Scientist: How does a binder grip a helix rich in glycine and alanine, with so little side chain to hold, next to an exposed strand and a histidine-rich tail? That is the site on this ATPase from the Cyanobacteriota/Melainabacteria group.

The target, possibly a single domain, is: MKIVIPSAEGKLCGHFGHCEYFTFVDANPETKEILNIEKRIPEEGISCQSANWIASQGANVVLAGGMGGRPMAIFAQNGVKIVAGCPELEIEDVVSQFLNSTLETGENACGGEHHHCHGHHHGEHHCHG

The starting 89-residue minibinder is: GPAYSEGEIAEIVAESLREAEKLVREHASEPAELIRPPDVYPVEQGGREKLLVFFYFENKREKITVYVLALVNKGRVVFAQKEIDIYPQ

The predicted pose of the binder on its target:
């Protein structure tokens, strides 16, 4: 299982398109063991478009805080599971809690109910989250 | 088992479409039409499975995408997230 976490300073970063790097974790979901941890940055830089690159890297699940609709759509269309509202824990802690089914996700960690109508009436593609 | 029945999914999609049409009326420069059936995907958030619903609208001047993250809470459809992207064409 390949788990991907938007990251900053060794922790889950609550802003998908504004993180410092992505952490890629290889894990065995049956034994709950972390087999490998590495940091990766796409060559084109980090943005909401990074979701296509993450999917191309063979990600099975993304653990994220907040995420805009566009990266969610990309992950969903590529069969990548989305776990949103994750707390900004240390990477090994959030992954361990996910593997052990003890991870608590909140709507207040990066979002909760909200309206993302930001007056985007132009041809630019915006990431929010 | 699945988090939502077929009837609940249909209700979520119908209520999400109403929200999407409202956003389109508020932000598009002129009336726009839905150009294909919406896409629906599960997302786990807040210990709950939510449905991410994607709508594609167009008018002569604009391509419009609306993203709605919705769930059923206490028998009602509620919205966790709504976004609209508009580009000229």

Colleague: The binder lays a sheet across that helix and pairs its edge with the target's strand. All structures and outcomes here are computed, with no experiment behind them.

Scientist: Take binder Tyr41 to Asn, Leu52 to Met and Phe54 to Asn. On the target helix, Tyr41 touches Ala76 and Gln77, Leu52 touches Met72, and Phe54 covers Ala73.

Colleague: The modelled interface is essentially unchanged, so the starting design remains the current lead. Asn41 keeps only target Ala76, and Asn54 grazes Ala73. Met52 still meets target Met72, as binder Val43 now does, perhaps offsetting the losses.

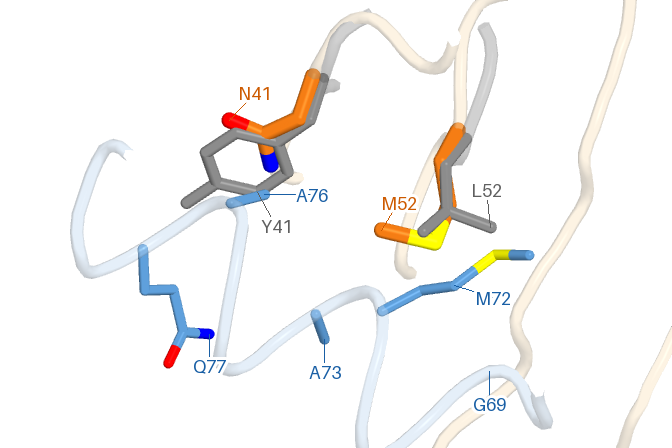
Leu52 to Met and Tyr41 to Asn near target Met72 and Ala76, with old side chains gray, new ones orange and target residues blue. In every panel, a dashed line is a polar contact in that particular model; the text goes by what most predictions agree on, which may be fewer bonds.

Scientist: What about Glu44 to Asn, Gln45 to Leu and Gln81 to Glu? Glu44 salt-bridges target Lys81 and pairs backbones with Ile82 and Ala84. Gln45 touches target Ala84, and Gln81 hydrogen-bonds to target Met67's backbone.

Colleague: These swaps are predicted to destabilize the complex greatly. No reliable pose emerges, so lost charge pairing at Lys81 is only a suspect.

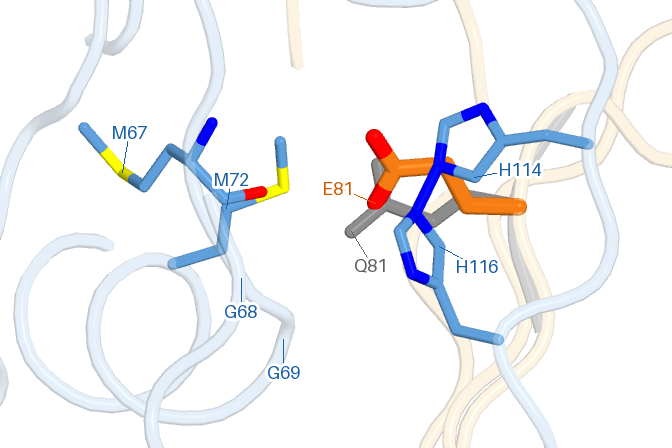
Gln81 to Glu near target Met67, laid onto the earlier design's pose.

Scientist: And Val43 to Phe, Gln45 to Thr and Gly46 to His? They contact target Ile82, Ala84 and Thr105 respectively, the glycine through its backbone.

Colleague: The modelled interface deteriorates sharply, and the binder's placement is uncertain. Bulky rings may crowd the strand edge and loop.

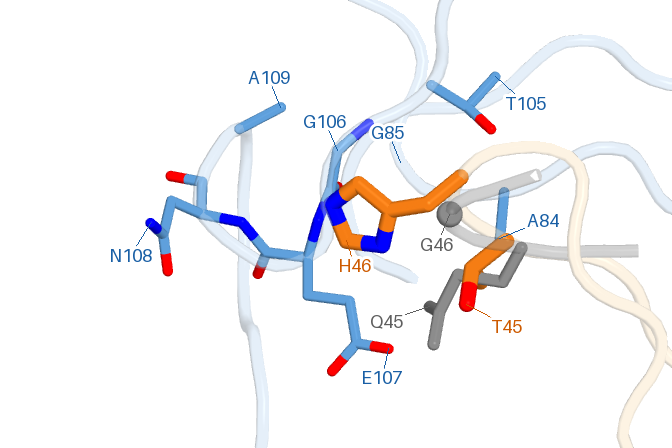
Gly46 to His and Gln45 to Thr near target Ala84 and Thr105, overlaid on the earlier pose.

Scientist: Consider Tyr67 to Met, Gln81 to Phe and Tyr87 to Arg. Tyr67 covers target Gly69, Arg70 and Ala73, Gln81 bonds to target Met67, and Tyr87 has no steady partner.

Colleague: The variant is predicted to destabilize the complex. Its pose is unresolved, though it gives up both a flat ring suited to that helix and a hydrogen-bonding amide.

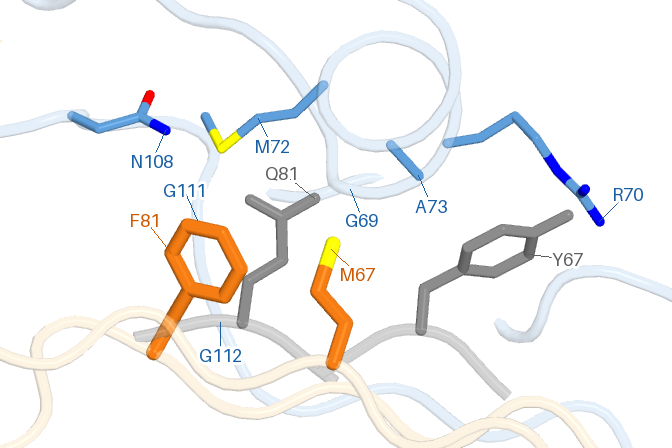
Gln81 to Phe and Tyr67 to Met, with target Gly69, Arg70 and Ala73.

Scientist: How about Leu23 to Gly, Leu52 to Met and Glu83 to Asp? Leu23 lies off the interface, Leu52 meets target Met72, and Glu83 touches target Gly68 and bonds to Gly69's backbone.

Colleague: The modelled interface deteriorates. Met52 and Asp83 keep the Met72 contact and Gly69 bond, and binder Asp85 gains a salt bridge to target Arg70, but the Gly68 and Gln77 contacts go. Glycine may also weaken the binder's helix.

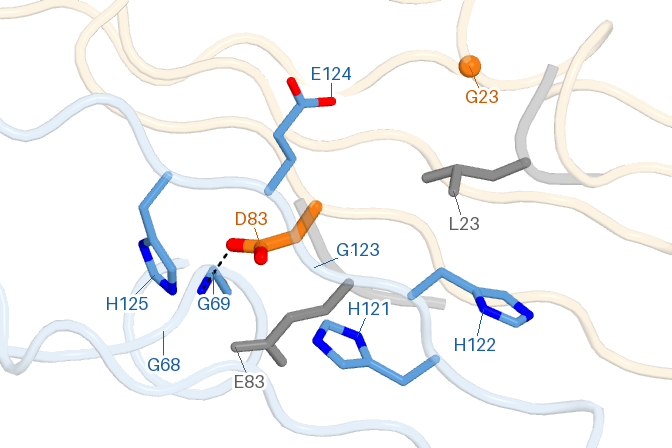
Glu83 to Asp and Leu23 to Gly, with target Gly68, Gly69 and His121.

Scientist: Suppose we take Leu52 to Phe, Leu71 to Ser and Asn73 to Glu. Only Leu52 has a steady contact, with target Met72.

Colleague: That is predicted to stabilize the complex greatly, and it becomes the current lead. Phe52 spans target Gly69, Met72 and Ala73, while binder Tyr41 leaves Gln77 for Val80 and Ile82. Ser71 touches nothing, and Glu73 sits near the like charge of target Glu107. A ring filling the space over small residues is the likeliest reason, though it isn't isolated.

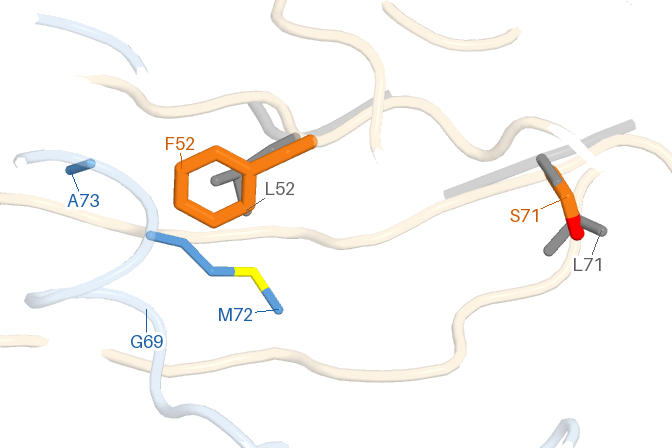
Leu52 to Phe and Leu71 to Ser, with target Gly69, Met72 and Ala73.

Scientist: From there, what of Ser5 to Thr, Ile9 to Ala and Asp85 to Glu? The first two are off the interface, and Asp85 brushes target Arg70 and His120.

Colleague: The modelled interface deteriorates, even though Glu85 salt-bridges target Arg70 and touches His121. The contacts don't explain it.

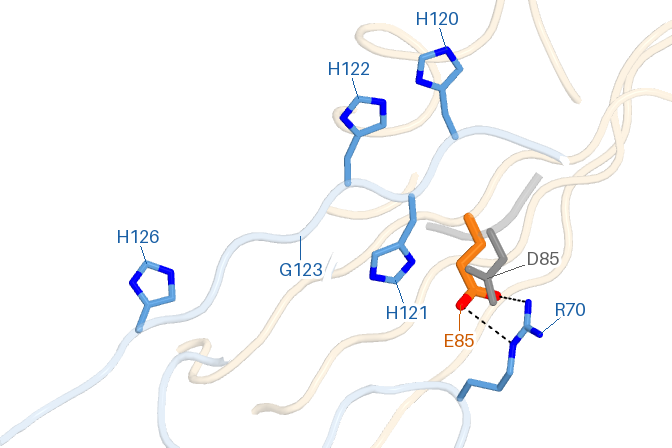
Asp85 to Glu near target Arg70 and His121.

Scientist: And Leu23 to Ser, Arg48 to Lys and Leu69 to Ala? Leu23 has no target partner, Arg48 salt-bridges target Glu107, and Leu69 grazes target Met72.

Colleague: They are predicted to destabilize the complex severely. None of the new residues holds the target, the binder shifts, and Glu44 loses its bonds to target Lys81 and Ile82. Lysine may lack arginine's reach, and removing leucines may loosen the fold.

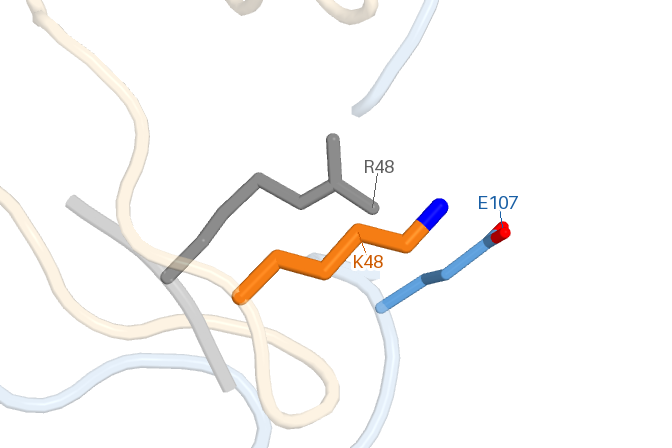
Arg48 to Lys near target Glu107.

Scientist: What if we pair just Ile9 to Ala, off the interface, with Asp85 to Glu, where aspartate skims target Arg70 and His120?

Colleague: The modelled interface deteriorates markedly. Glu85 rests against Arg70 without a salt bridge. Both variants with Ala9 fare poorly, so the binder's own packing may need isoleucine.

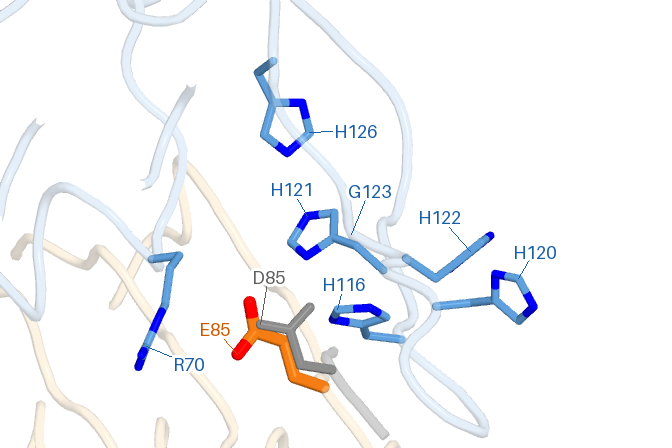
Asp85 to Glu beside target Arg70 and His120.

Scientist: Take Lys50 to Leu and Gln81 to Phe. The old residues bond to target Glu107 and Met67 respectively.

Colleague: This pair is predicted to destabilize the complex greatly. Phe81 meets target Gly69, Met72 and Asn108, but the binder moves, and both salt bridges to Glu107 vanish. The added packing apparently cannot replace those polar anchors.

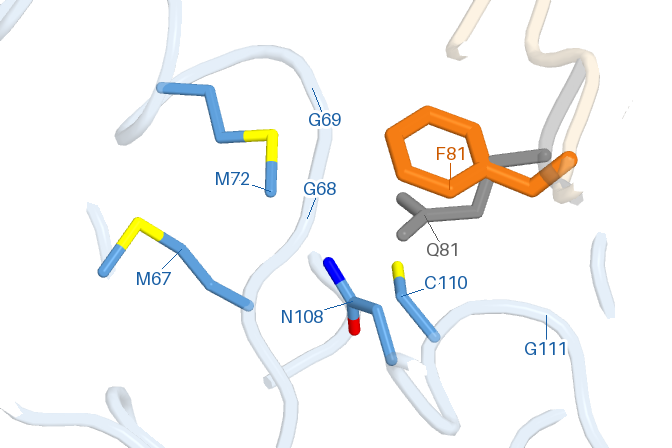
Gln81 to Phe among target Gly69, Met72 and Asn108.

Scientist: What happens with Val43 to Pro, Glu83 to Asn and Ile86 to Leu? Val43 touches target Ile82, Glu83 holds Gly68 and Gly69, and Ile86 brushes His120.

Colleague: The modelled interface deteriorates badly, with no dependable pose. Proline may distort the strand that pairs with the target.

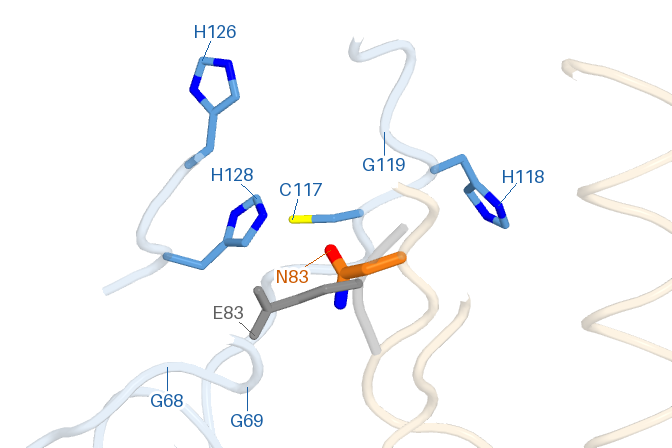
Glu83 to Asn with target Gly68 and Gly69.

Scientist: And Arg48 to Phe with Glu83 to Asp? Arg48 pairs with target Glu107, and Glu83 with Gly68 and Gly69.

Colleague: A large destabilization of the complex is predicted. Phe48 finds no partner, Asp83 keeps only the Gly69 bond, and the binder slips. The lost charge and shorter acid could both contribute.

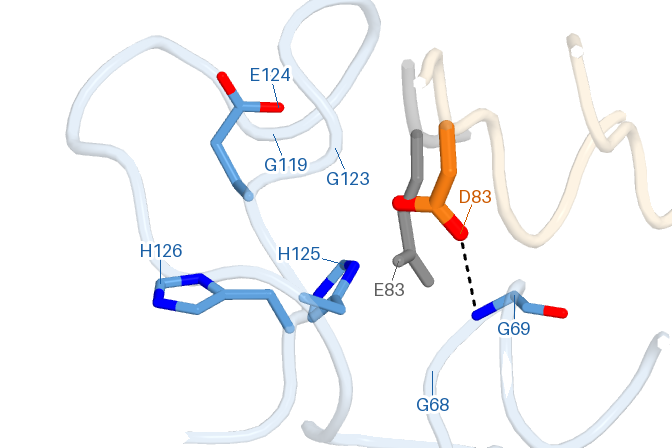
Glu83 to Asp near target Gly68 and Gly69.

Scientist: How about Tyr67 to His, Gln81 to Asn and Lys82 to Ser? Tyr67 covers the target helix, Gln81 bonds to target Met67, and Lys82 has no steady contact.

Colleague: The modelled interface deteriorates steeply, and no pose can be trusted. Histidine may cover too little, and asparagine may fall short.

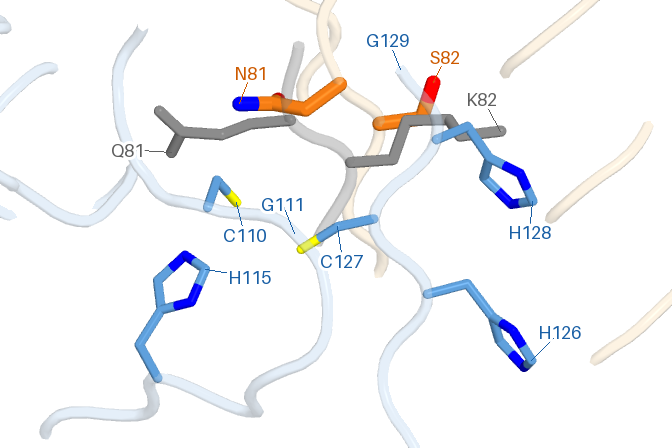
Gln81 to Asn and Lys82 to Ser, with target Cys110, Gly111 and His126.

Scientist: Consider His27 to Ser, Val43 to Ile and Gly46 to Asn. His27 has no steady partner, Val43 meets target Ile82, and Gly46's backbone bonds to target Thr105.

Colleague: They are predicted to destabilize the complex substantially. Ile43 adds target Met72 and Asn46 bonds further to Thr105, yet the binder shifts and Arg48 loses Glu107. Larger side chains here may displace the loop.

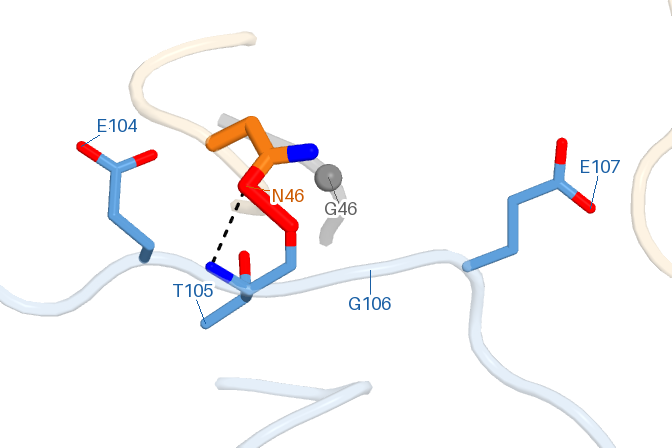
Gly46 to Asn beside target Thr105 and Glu107.

Scientist: What of Gly7 to Ser, Arg48 to Gln and Lys74 to Gly? Only Arg48 holds the target, at Glu107.

Colleague: The modelled interface deteriorates sharply. Gln48 makes no steady contact, and although binder Gln45 hydrogen-bonds to Glu107, a neutral amide is probably a poor substitute for the salt bridge.

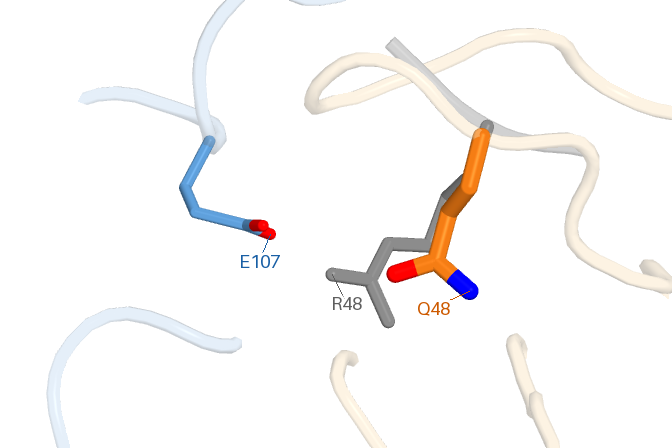
Arg48 to Gln near target Glu107.

Scientist: And Phe52 back to Leu, with Tyr87 to His? Phe52 spans target Gly69, Met72 and Ala73, while Tyr87 grazes Arg70.

Colleague: That is predicted to destabilize the complex greatly. Leu52 keeps only Met72, His87 skims target Gly119, and Arg48's salt bridge goes. This supports the ring's value at 52, though His87 may share the blame.

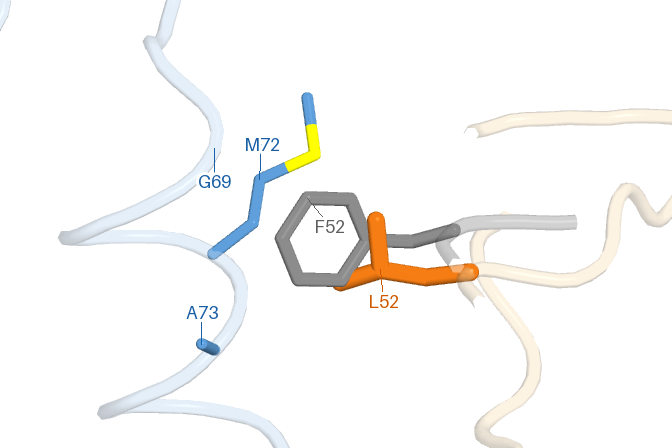
Phe52 to Leu over target Gly69, Met72 and Ala73.

Scientist: Take Phe54 to Ile with Asp85 to Glu. Phe54 now touches target Ala73, Ala76 and Gln77, and Asp85 brushes Arg70 and His120.

Colleague: The modelled interface improves, making this the current lead. Ile54 keeps only Ala73, but binder Tyr41 returns to target Gln77, Val43 gains Met72, and Glu85 rests on Arg70 and His121. The smaller side chain may let its neighbours settle. Glu85 also appears in poorer variants, both carrying Ala9, so the credit remains unclear.

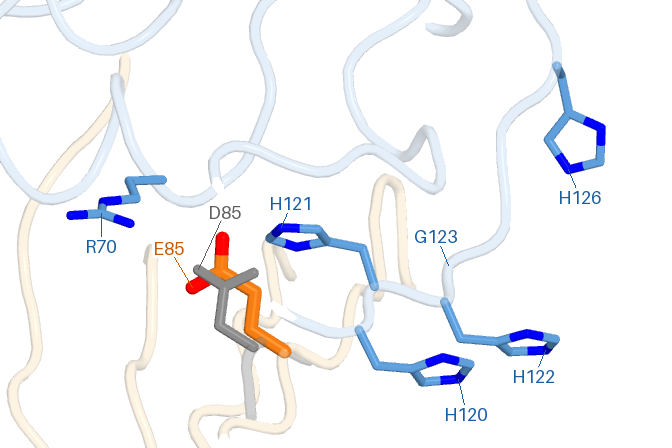
Asp85 to Glu next to target Arg70 and His121.

Scientist: What about Ile54 to Val and Gln81 to Glu? Ile54 sits on target Ala73, and Gln81 bonds to target Met67.

Colleague: These swaps are predicted to destabilize the complex. Val54 hardly reaches Ala73, Glu81 trades Met67 for target Asn108, and Arg48 loses Glu107. Glutamate cannot donate a hydrogen bond, which may explain the missing backbone contact.

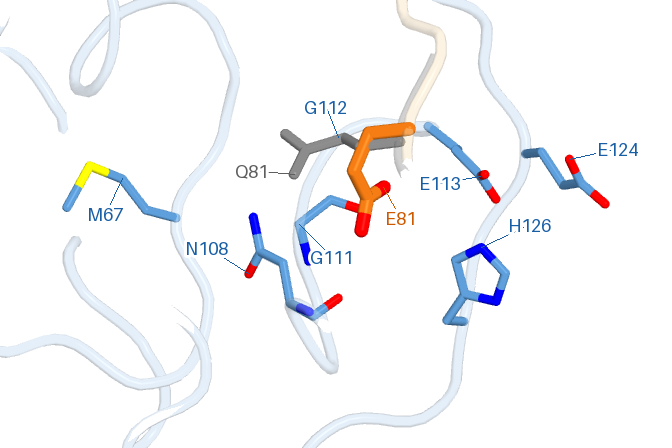
Gln81 to Glu near target Met67 and Asn108.

Scientist: Which design comes out best overall?

Colleague: The one carrying Phe52, Ile54, Ser71, Glu73 and Glu85. Its modelled interface is confident and greatly improved over the start.

Its sequence is: GPAYSEGEIAEIVAESLREAEKLVREHASEPAELIRPPDVYPVEQGGREKLFVIFYFENKREKITVYVLASVEKGRVVFAQKEIEIYPQ

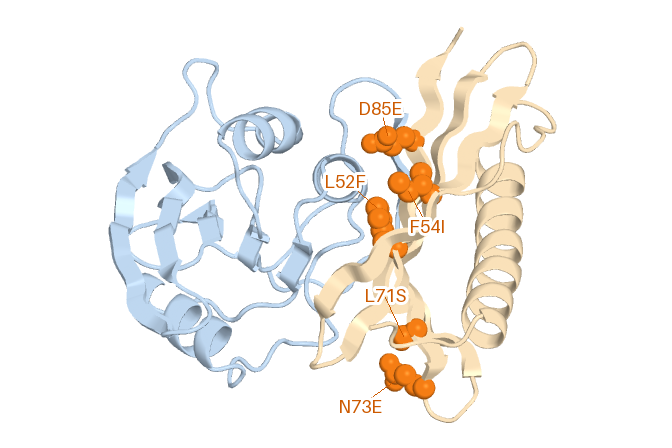
The final complex, with the target pale blue, the binder pale orange and side chains that differ from the start as orange spheres.

Scientist: So what does this target want?

Colleague: The predictions favor aromatic rings at binder positions 52 and 67 over the target's small helix residues, with isoleucine beside them at 54. They favor Val43 and Glu44 along the target strand, glycines at 46 and 47 against Thr105, and Arg48 and Lys50 facing Glu107. Binder Gln81 and Glu83 supply long polar side chains that reach the target backbone, while residues 84 to 87 lie along the histidine-rich tail.

Since swaps come in groups, individual roles remain inferences. Still, the predictions argue against shortening or neutralizing those polar anchors, putting bulk or proline near the strand edge, and trimming hydrophobic residues such as Ile9 and Leu23, which may support the binder's fold.